# Substitutions in an antibody Fv against a Streptomyces arenae acyl carrier protein

An aspartate at the end of a helix, between a lysine and a leucine, marked the centre of this site on the acyl carrier protein of Streptomyces arenae. Around it, acidic side chains bordered a patch of aliphatic ones. All complexes described here were modelled, and every binding outcome was a prediction rather than a measurement.

Target sequence: MSLDALKTILVDSFQIPADQITAEAVPADIGLDSLAFVELSLILEKDLDIKISDDELTDAPTLRDIAALMNERSTMA

Starting Fv: VH: QVQLVQSGGEVKKPGASVKVSCKASGYNMLKYKASWVRQAPGQGLEWMGWITAIMGIAKYAQKVQGRVSMTIDTHTSTANMELRSLRSDDTAVYYCAKEALEFAPLSPEQRRQVWGQGTTVTVSS VL: DVVMTQSPLSLPVTLGQPASISCRSSQSLVDRRGDTDLSWFQQRPGQSPRRLIYKLSNRESGVPDRFSGSGSGTDFTLKISRVEAEDVGVYYCMQDVQSPRTFGGGTKVEIK

A model of the two together, with the target as the first chain:
């Protein structure tokens, strides 16, 4: 699902330890800064055709909220 | 060895459908997307779309939107592209390609794009 | 759609001499990460396409260093420093900044 895909991306591309990646985690608390949000936004668009702006990612309270945005914006085949 | 082997050529009548398969070996499909490109006789390359294995998400070129379906079966390591309501201008060689995902931590050799051998689809009455 | 215009359409070359292929885009290919999403492909006679260059100037694994890509946001060049016989074929540029991905019309490289 989207949270699992998000976790894979955060581990693989951002080198965030898997044990810090929970639905309740606050993105800034696990090390995602403004540059990371630009990177994540582009990865989601390029790899998944999911359009979420870096501002929307910045404003998300938790990773669950990011996953919810991913589900909402996804065009699953 | 990384390899993409496509299904054999097909001859179809206008209005029919065609399904082209692309069997992958030698790599983990979850780190990649399957891209589809076609080439009409004597013409250049035209992107048709891609599908990712990680979420099963496809993006299609607008020109074929509504007529194309792409799937990946990670159990059989096979990408499929179906094109419906065929017309004579769909006559082309259809290629699949392995393309690394942006997020994937891959070596340069793993990121290298690999193409199938092509599948000729001829649409004639 | 982003229009990709290649020149020349046909490029006769002498073995061992340099070759240069131009590609221009109807809009900037720079993405919001600052990368230029321009790739070059080679298609030898009777073969599948092969990616040579991605993100403007990065050589694909296994591509000889006689191939190089350069350019700006809309104006791009593929150079072959010394043409070899196996370099005969059609070369395509492609943009991946905006869907749909679009290719240039191709440049046919021929010996002589």
């Amino acid at each position: 699902m989207s949270l699992d895909a998000l976790k894979t991306i955060l581990v693989d591309s951002f080198q965030i330890p898997a044990d810090q990646i929970t639905a309740e985690a606050v993105p800034a608390d696990i090390g995602l800064d403004s540059l990371a949000f630009v990177e994540l936004s582009l990865i989601l668009e390029k790899d998944l055709d999911i359009k979420i702006s870096d501002d929307e990612l910045t404003d998300a309270p938790t990773l669950r909220d990011i996953a919810a945005l991913m589900n909402e914006r996804s065009t699953m085949a | 060895q990384v390899q993409l082997v496509q299904s054999g050529g097909e001859v179809k009548k206008p209005g029919a459908s065609v399904k082209v398969s692309c069997k992958a070996s030698g790599y983990n499909m979850l780190k990649y997307k399957a891209s589809w490109v076609r080439q009409a006789p004597g013409q250049g390359l035209e992107w048709m779309g891609w599908i990712t294995a990680i979420m099963g998400i496809a993006k299609y070129a607008q020109k074929v939107q509504g007529r194309v379906s792409m799937t990946i079966d990670t159990h059989t390591s096979t990408a499929n592209m179906e094109l419906r309501s065929l017309r004579s201008d769909d006559t082309a060689v259809y290629y699949c390609a392995k393309e690394a995902l942006e997020f994937a931590p891959l070596s340069p050799e793993q990121r290298r794009q690999v193409w199938g051998q092509g599948t000729t689809v001829t649409v004639s009455s | 759609d982003v229009v990709m215009t290649q020149s020349p359409l046909s490029l006769p070359v002498t073995l061992g001499q340099p070759a240069s292929i131009s590609c221009r885009s109807s809009q900037s290919l720079v993405d919001r990460r600052g990368d230029t999403d321009l790739s070059w492909f080679q298609q030898r006679p009777g073969q599948s396409p092969r990616r040579l260059i991605y993100k403007l100037s990065n050589r694909e694994s296994g591509v000889p260093d006689r191939f190089s890509g350069s350019g700006s946001g809309t104006d791009f060049t593929l150079k072959i420093s010394r043409v070899e016989a196996e370099d005969v074929g059609v070369y395509y540029c492609m943009q991946d900044v905006q869907s749909p991905r679009t290719f240039g019309g191709g440049t046919k490289v021929e010996i002589k």

Numbering is sequential along each chain. Binder residues carry VH or VL, and unprefixed residues belong to the target. Each trial was compared with the parent sequence, meaning the best design up to that point.

Initially, the VH loops surrounded the central aspartate, Asp47, and reached Asp12 and Asp49 on either side. VL contacted the helical stretch from Glu39 to Lys46.

## Trial 1: VH p.Trp50Arg/p.Leu101Phe

This pair reduced predicted binding. VH Trp50 had lain against Asp47, Leu48 and Asp49, whereas arginine formed a salt bridge with Asp49 and a hydrogen bond to the Lys46 backbone. VH Phe101 touched Asp47, as leucine had. The new polar contacts may not have repaid the lost packing, but neither substitution was tested alone.

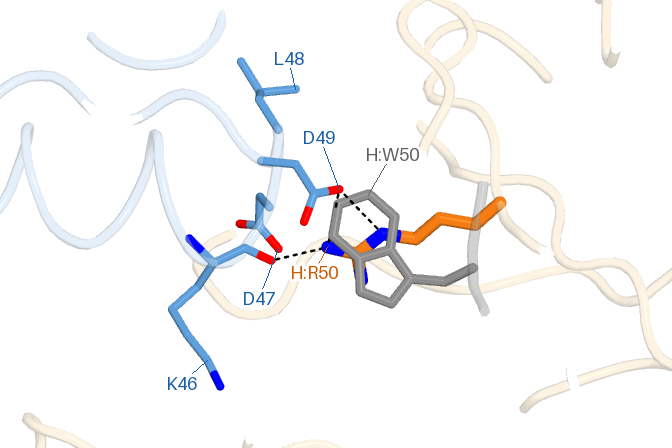
VH p.Trp50Arg beside Lys46 to Asp49, with the old side chain gray, the new one orange and target residues blue. Dashes in these pictures mark polar contacts in a single prediction; the description keeps to bonds found in a majority of the models.

## Trial 2: VH p.Trp50Tyr/p.Pro105Arg

With these substitutions, predicted binding was unchanged. VH Tyr50 only grazed the surface that tryptophan had covered, and VH Arg105 lay against Gln15 where proline had met Asp12. Either the tryptophan's packing was dispensable or the two changes offset each other.

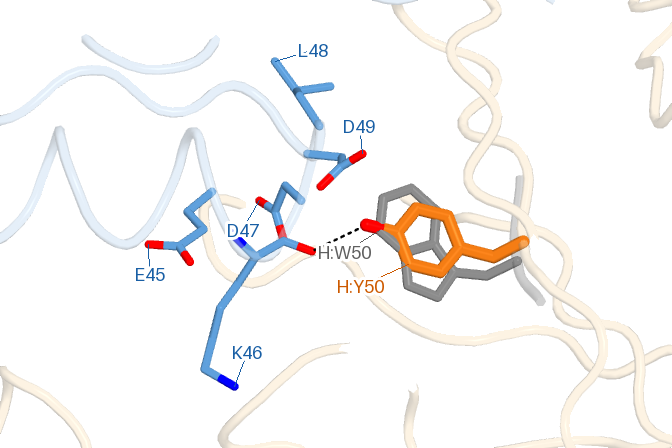
VH p.Trp50Tyr near Asp47, Leu48 and Asp49.

## Trial 3: VL p.Asp96Asn

The amide left computed binding level. The backbone hydrogen bond between VL Asp96 and Lys46 faded to a marginal contact, while VL Asp31 gained a salt bridge to that lysine, possibly compensating.

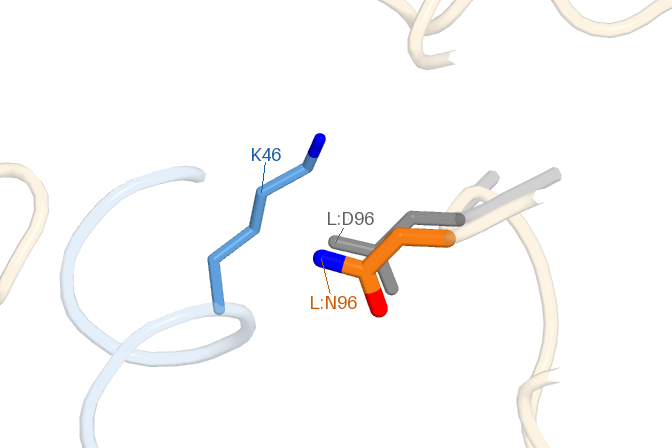
VL p.Asp96Asn beside Lys46.

## Trial 4: VH p.Phe103Trp

The larger ring underperformed in silico. VH Phe103 had rested on Thr8, Ile9, Asp12 and Ile43, with a backbone hydrogen bond to Asp47. Tryptophan kept all of these, adding packing on Asp47 and a backbone bond to Ser13. The contacts did not explain the loss, though crowding was conceivable.

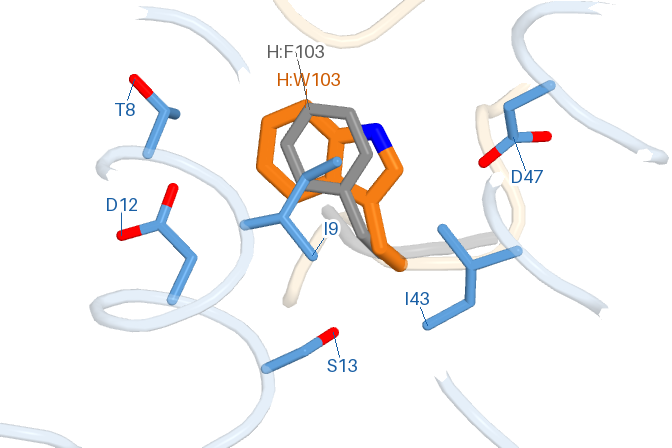
VH p.Phe103Trp among Thr8, Ile9, Asp12 and Ile43.

## Trial 5: VH p.Phe103Leu

Leucine performed on a par with phenylalanine in silico. It gave up Thr8, Asp12 and Ile43, packed against Ile9 and Asp47, and bonded through its backbone to Ser13 and Asp47. An aromatic ring therefore seemed unnecessary here.

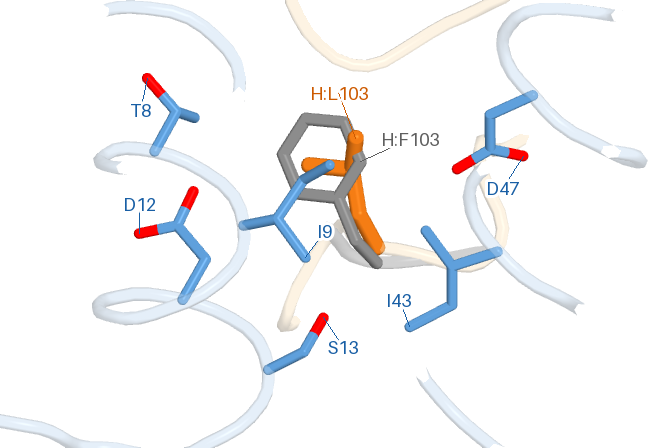
VH p.Phe103Leu near Ile9, Ser13 and Asp47.

## Trial 6: VH p.Met55Ile/VL p.Asp37Ser

Computed binding went down with this pair. VH Met55 had reached Ala5, Leu48 and Ile50, while the shorter, branched isoleucine met Ala5 and Met76. VL Ser37 offered Lys46 a hydrogen bond in place of a salt bridge, although VL Asp31 gained one. Poorer hydrophobic reach or weaker charge pairing could have been responsible.

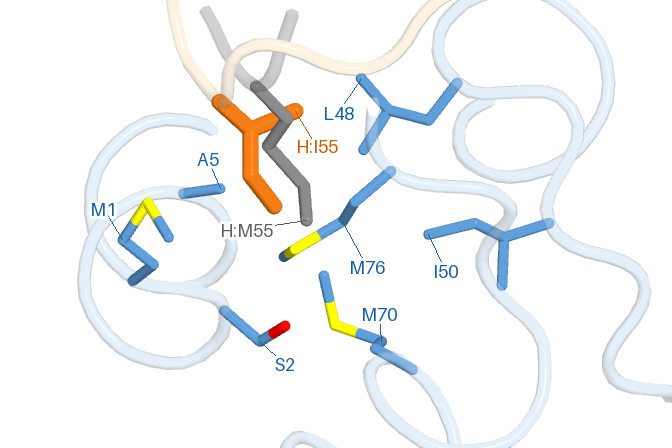
VH p.Met55Ile near Ala5, Leu48, Ile50 and Met76.

## Trial 7: VH p.Glu102Ile

Isoleucine improved predicted binding, and this variant became the parent sequence. VH Glu102 had packed against Asp47, placing like charges together. Isoleucine preserved that packing and the backbone hydrogen bond to Asp47, and extended to Ile43 and Lys46. Relief of repulsion and added nonpolar contact probably both helped.

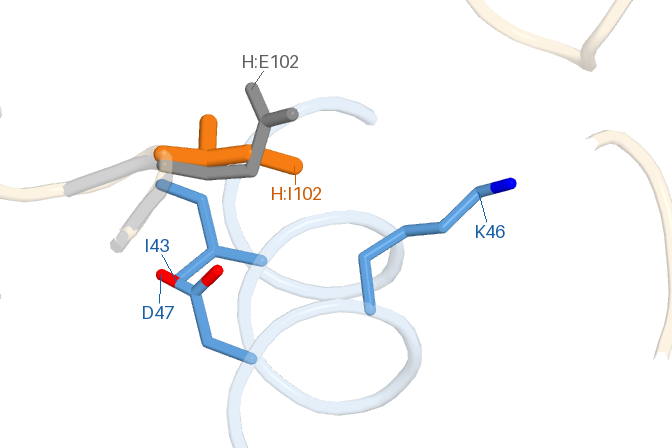
VH p.Glu102Ile against Ile43, Lys46 and Asp47.

## Trial 8: VH p.Ile54Leu/VL p.Asp96Ser

These substitutions made no appreciable difference to predicted binding. VH Leu54 spread from Thr8 onto Ala5, Ile9 and Leu48, while VL Ser96 lost the backbone bond to Lys46. The broader hydrophobic contact brought no net benefit in this pairing.

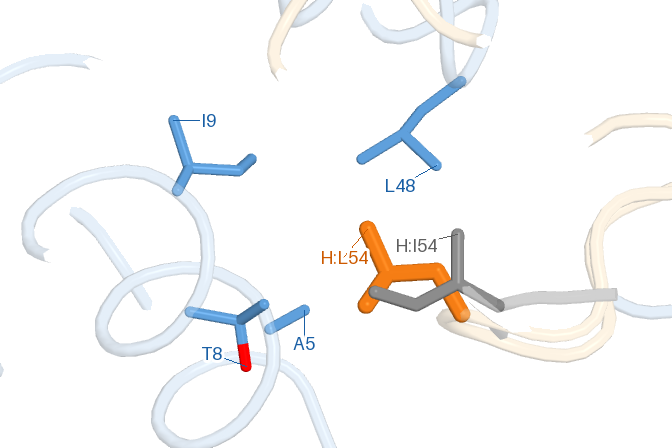
VH p.Ile54Leu among Ala5, Thr8, Ile9 and Leu48.

## Trial 9: VH p.Lys59Glu/p.Phe103Val

The calculation strongly disfavored this combination. VH Lys59 had formed a salt bridge with Asp49, and glutamate set a like charge there instead. VH Val103 held Ile9 and Ile43 but lost its packing on Thr8 and Asp47. Charge reversal was a plausible cause, though valine may also have contributed.

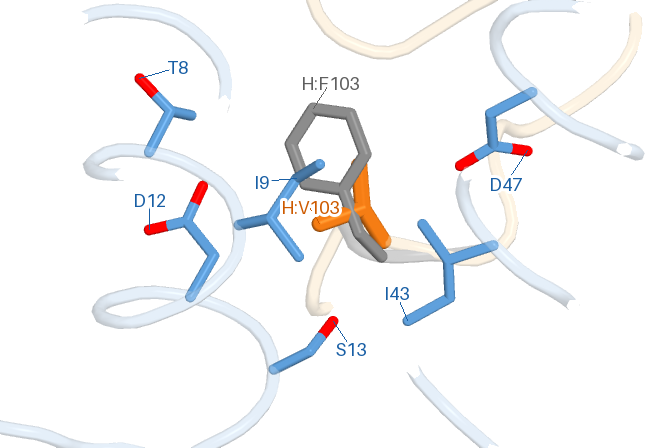
VH p.Phe103Val near Thr8, Ile9, Ile43 and Asp47.

## Trial 10: VH p.Ile57Leu/p.Lys59Arg

Computed binding held steady with this conservative pair. VH Arg59 preserved the Asp49 salt bridge, suggesting that either basic side chain could serve. VH Leu57 added Ile50 and Ser74 to the existing Leu48 contact, while VH Met55 slipped off Leu48.

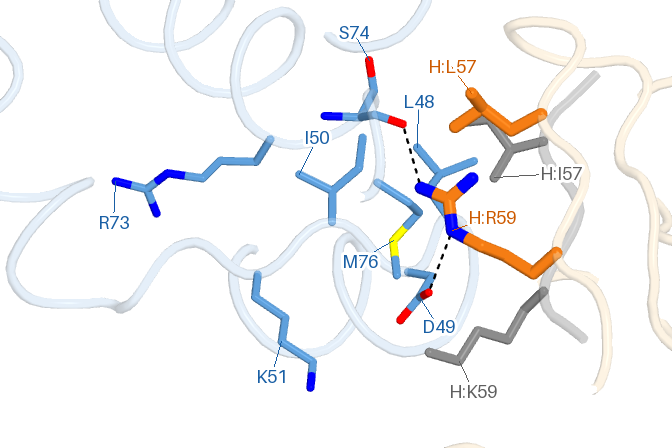
VH p.Ile57Leu/p.Lys59Arg near Leu48, Asp49, Ile50 and Ser74.

## Trial 11: VH p.Lys33His/p.Ile54Val

This pair outperformed the parent sequence in silico and replaced it. VH His33 still packed on Asp47, but hydrogen-bonded to that residue's backbone, whereas lysine had bonded to the backbone of Lys46. VH Val54 touched Leu48 instead of Thr8. The shorter side chains may have seated better at the helix end, but their contributions were not separated.

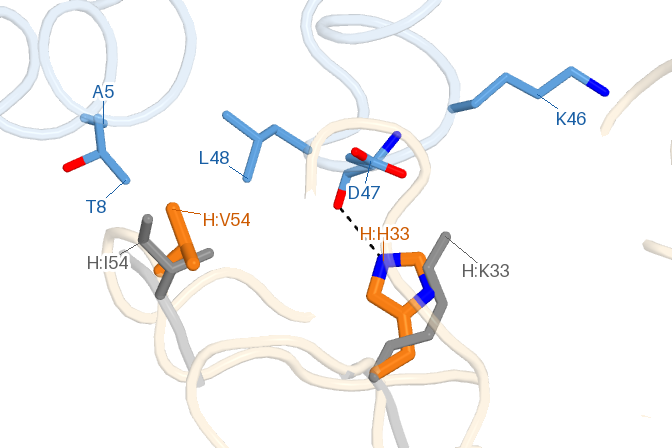
VH p.Lys33His/p.Ile54Val near Thr8, Lys46, Asp47 and Leu48.

## Trial 12: VH p.His33Lys/p.Ile102Glu

Restoring these starting residues sent computed binding sharply down. VH Lys33 returned to the Lys46 backbone, and VH Glu102 lost Ile43 while bringing its negative charge back beside Asp47. This agreed with trial 7 and showed that VH Val54 alone could not sustain the predicted gains.

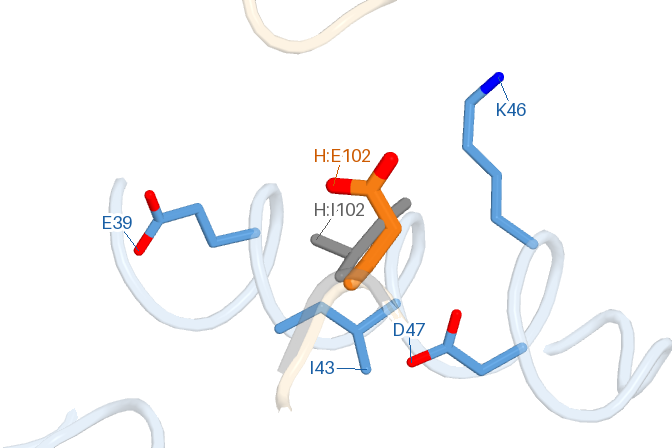
VH p.Ile102Glu near Glu39, Ile43, Lys46 and Asp47.

## Trial 13: VH p.Ile102Arg/p.Phe103Ser

The calculation favored this pair, which became the parent sequence. VH Arg102 left Lys46, lay along Leu42 and Ile43, and formed a salt bridge with Glu39. VH Ser103 lost Thr8 but kept Ile9 and Ile43, adding a side-chain hydrogen bond to Asp47 and a backbone bond to Ser13. Both retained their backbone bonds to Asp47. Together they appeared to suit a hydrophobic patch with acidic edges.

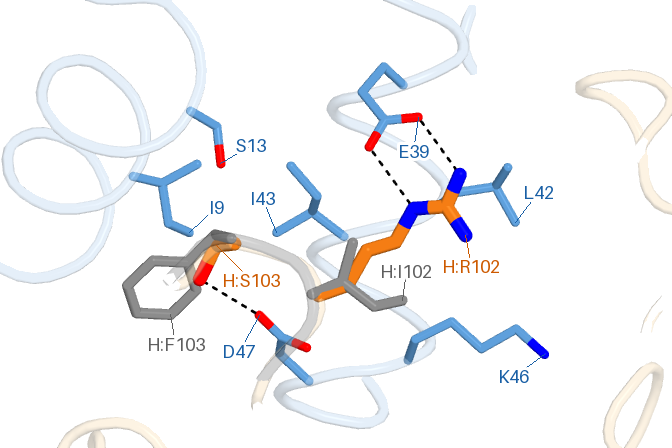
VH p.Ile102Arg/p.Phe103Ser among Ile9, Ser13, Glu39, Leu42, Ile43 and Asp47.

## Trial 14: VH p.Lys31Arg/VL p.Arg33Lys

Exchanging these basic residues left predicted binding unchanged. VH Arg31 lost the lysine's salt bridge to Asp12 and found no stable partner. VL Lys33 kept Leu42 and the Glu39 salt bridge but no longer reached Leu35 or Val38. The lost contacts seemed to be peripheral.

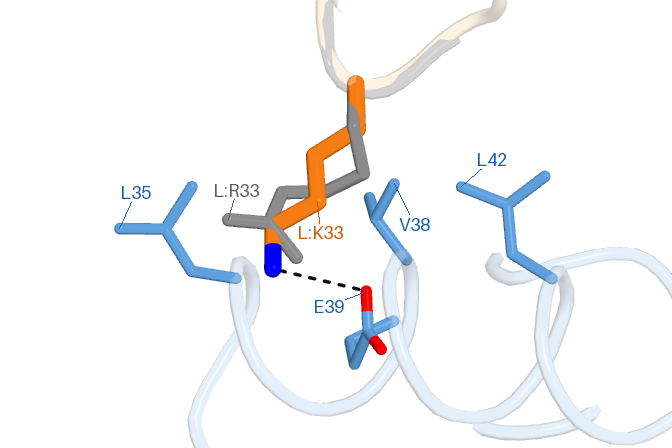
VL p.Arg33Lys near Leu35, Val38, Glu39 and Leu42.

## Trial 15: VH p.Met55Ala/VL p.Asp31Gly

Predicted binding was reduced by this double truncation. VH Ala55 gave up methionine's packing on Ser2, Ala5 and Ile50, merely brushing Leu48 and Met76. VL Asp31 had scarcely met Leu42, yet in the glycine variant its neighbour VL Arg32 lost its packing and backbone bond to Ser41. Lost hydrophobic cover and a looser VL loop were both possible causes.

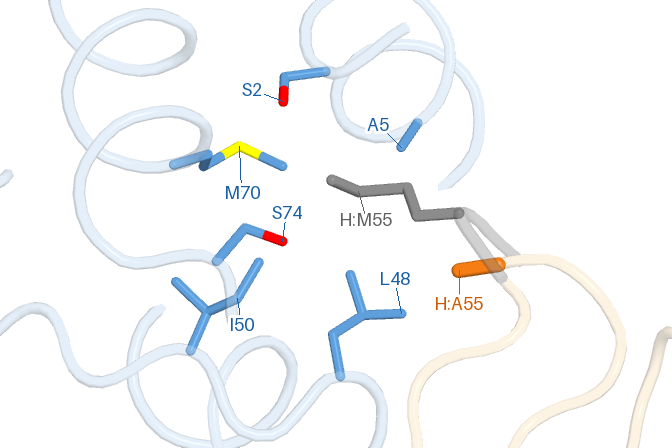
VH p.Met55Ala near Ser2, Ala5, Leu48 and Ile50.

## Trial 16: VH p.Ser103Val

Valine underperformed by a wide margin in silico. It still touched Ile9 and Ile43, but lost the hydroxyl's bond to Asp47 and the backbone bond to Ser13, and VH Lys31 parted from Asp12. Since leucine and phenylalanine had performed alike without a hydroxyl, valine's branching next to the backbone may also have strained the loop, here and in trial 9.

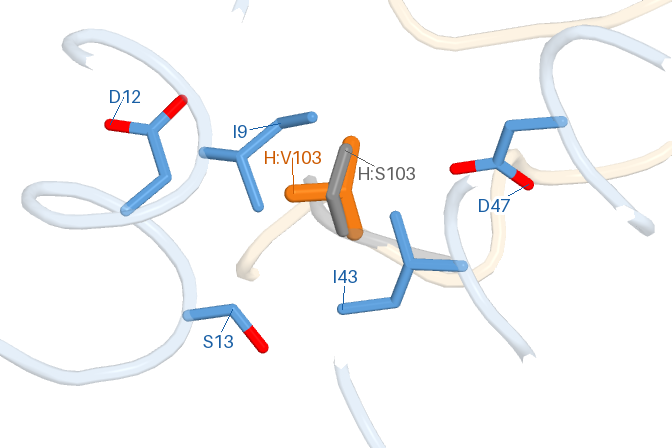
VH p.Ser103Val near Ile9, Ser13, Ile43 and Asp47.

## Trial 17: VH p.Ile57His

Histidine was neutral in the calculation. It kept isoleucine's contact with Leu48, added a hydrogen bond to that residue's backbone, and reached Ile50 and Ser74. These additions may have counted for little at the edge of the site.

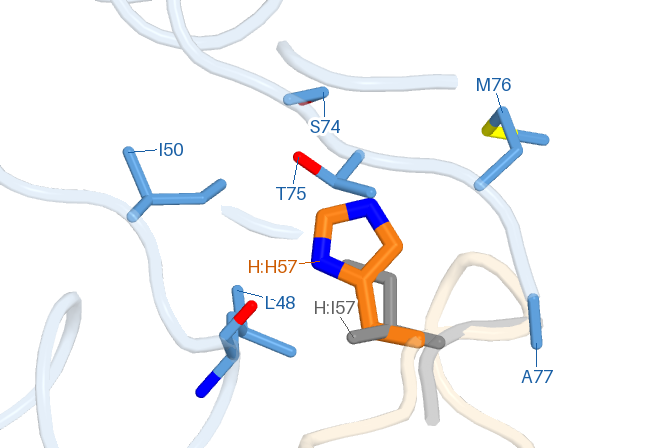
VH p.Ile57His near Leu48, Ile50 and Ser74.

## Trial 18: VH p.Ile57Leu/p.Leu101Tyr

Computed binding fell with this pair. VH Leu57 extended from Leu48 to Ile50, Ser74, Thr75 and Met76, and VH Tyr101 touched Asp47 as leucine had, so the contacts offered no explanation. VH Leu57 had been tolerated in trial 10, which cast suspicion on the tyrosine without isolating it.

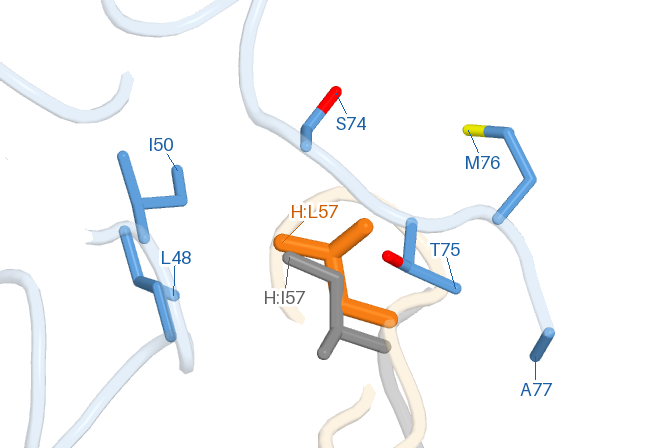
VH p.Ile57Leu near Leu48, Ile50, Ser74, Thr75 and Met76.

## The final design

The best design overall came from trial 13 and carried VH p.Lys33His/p.Ile54Val/p.Glu102Arg/p.Phe103Ser, with VL unaltered. Its predicted binding was greatly improved over the start, and its interface was modelled with confidence.

Final Fv: VH: QVQLVQSGGEVKKPGASVKVSCKASGYNMLKYHASWVRQAPGQGLEWMGWITAVMGIAKYAQKVQGRVSMTIDTHTSTANMELRSLRSDDTAVYYCAKEALRSAPLSPEQRRQVWGQGTTVTVSS VL: DVVMTQSPLSLPVTLGQPASISCRSSQSLVDRRGDTDLSWFQQRPGQSPRRLIYKLSNRESGVPDRFSGSGSGTDFTLKISRVEAEDVGVYYCMQDVQSPRTFGGGTKVEIK

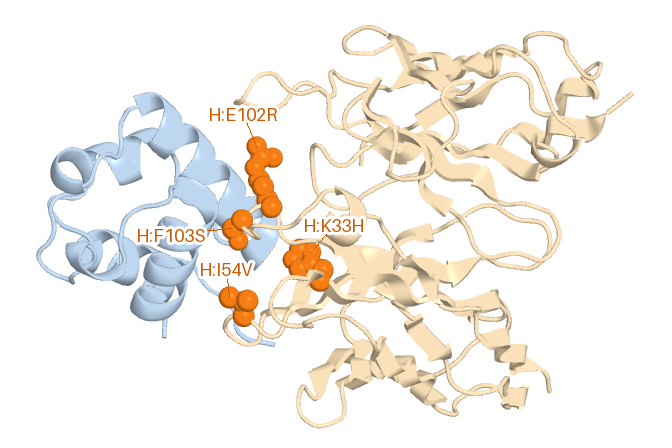
The final complex, with the target pale blue, the binder pale orange and side chains differing from the start as orange spheres.

## What the predictions favored

The modelled interface centred on Asp47, held by VH His33, Leu101, Arg102 and Ser103. At VH 102, the predictions favored a side chain able to cover Ile43: isoleucine or, together with serine at VH 103, arginine reaching Glu39. That small hydrogen-bond donor suited Asp47, and histidine at VH 33 was favored alongside valine at VH 54.

Around this centre, the preferred designs kept a basic residue at VH 59 for Asp49, basic VL 32 and VL 33 for Glu45 and Glu39, and acidic VL 37 for Lys46. VH Met55 supplied long, flexible cover for Ala5 and Ile50. VH 57 and VL 96 tolerated change.

The clearest things to avoid were glutamate at VH 102 and valine or tryptophan at VH 103. Glutamate at VH 59, arginine at VH 50, shorter side chains at VH 55 and aromatics at VH 101 were disfavored too, though only in paired substitutions. Additional contacts alone were a poor guide to predicted binding.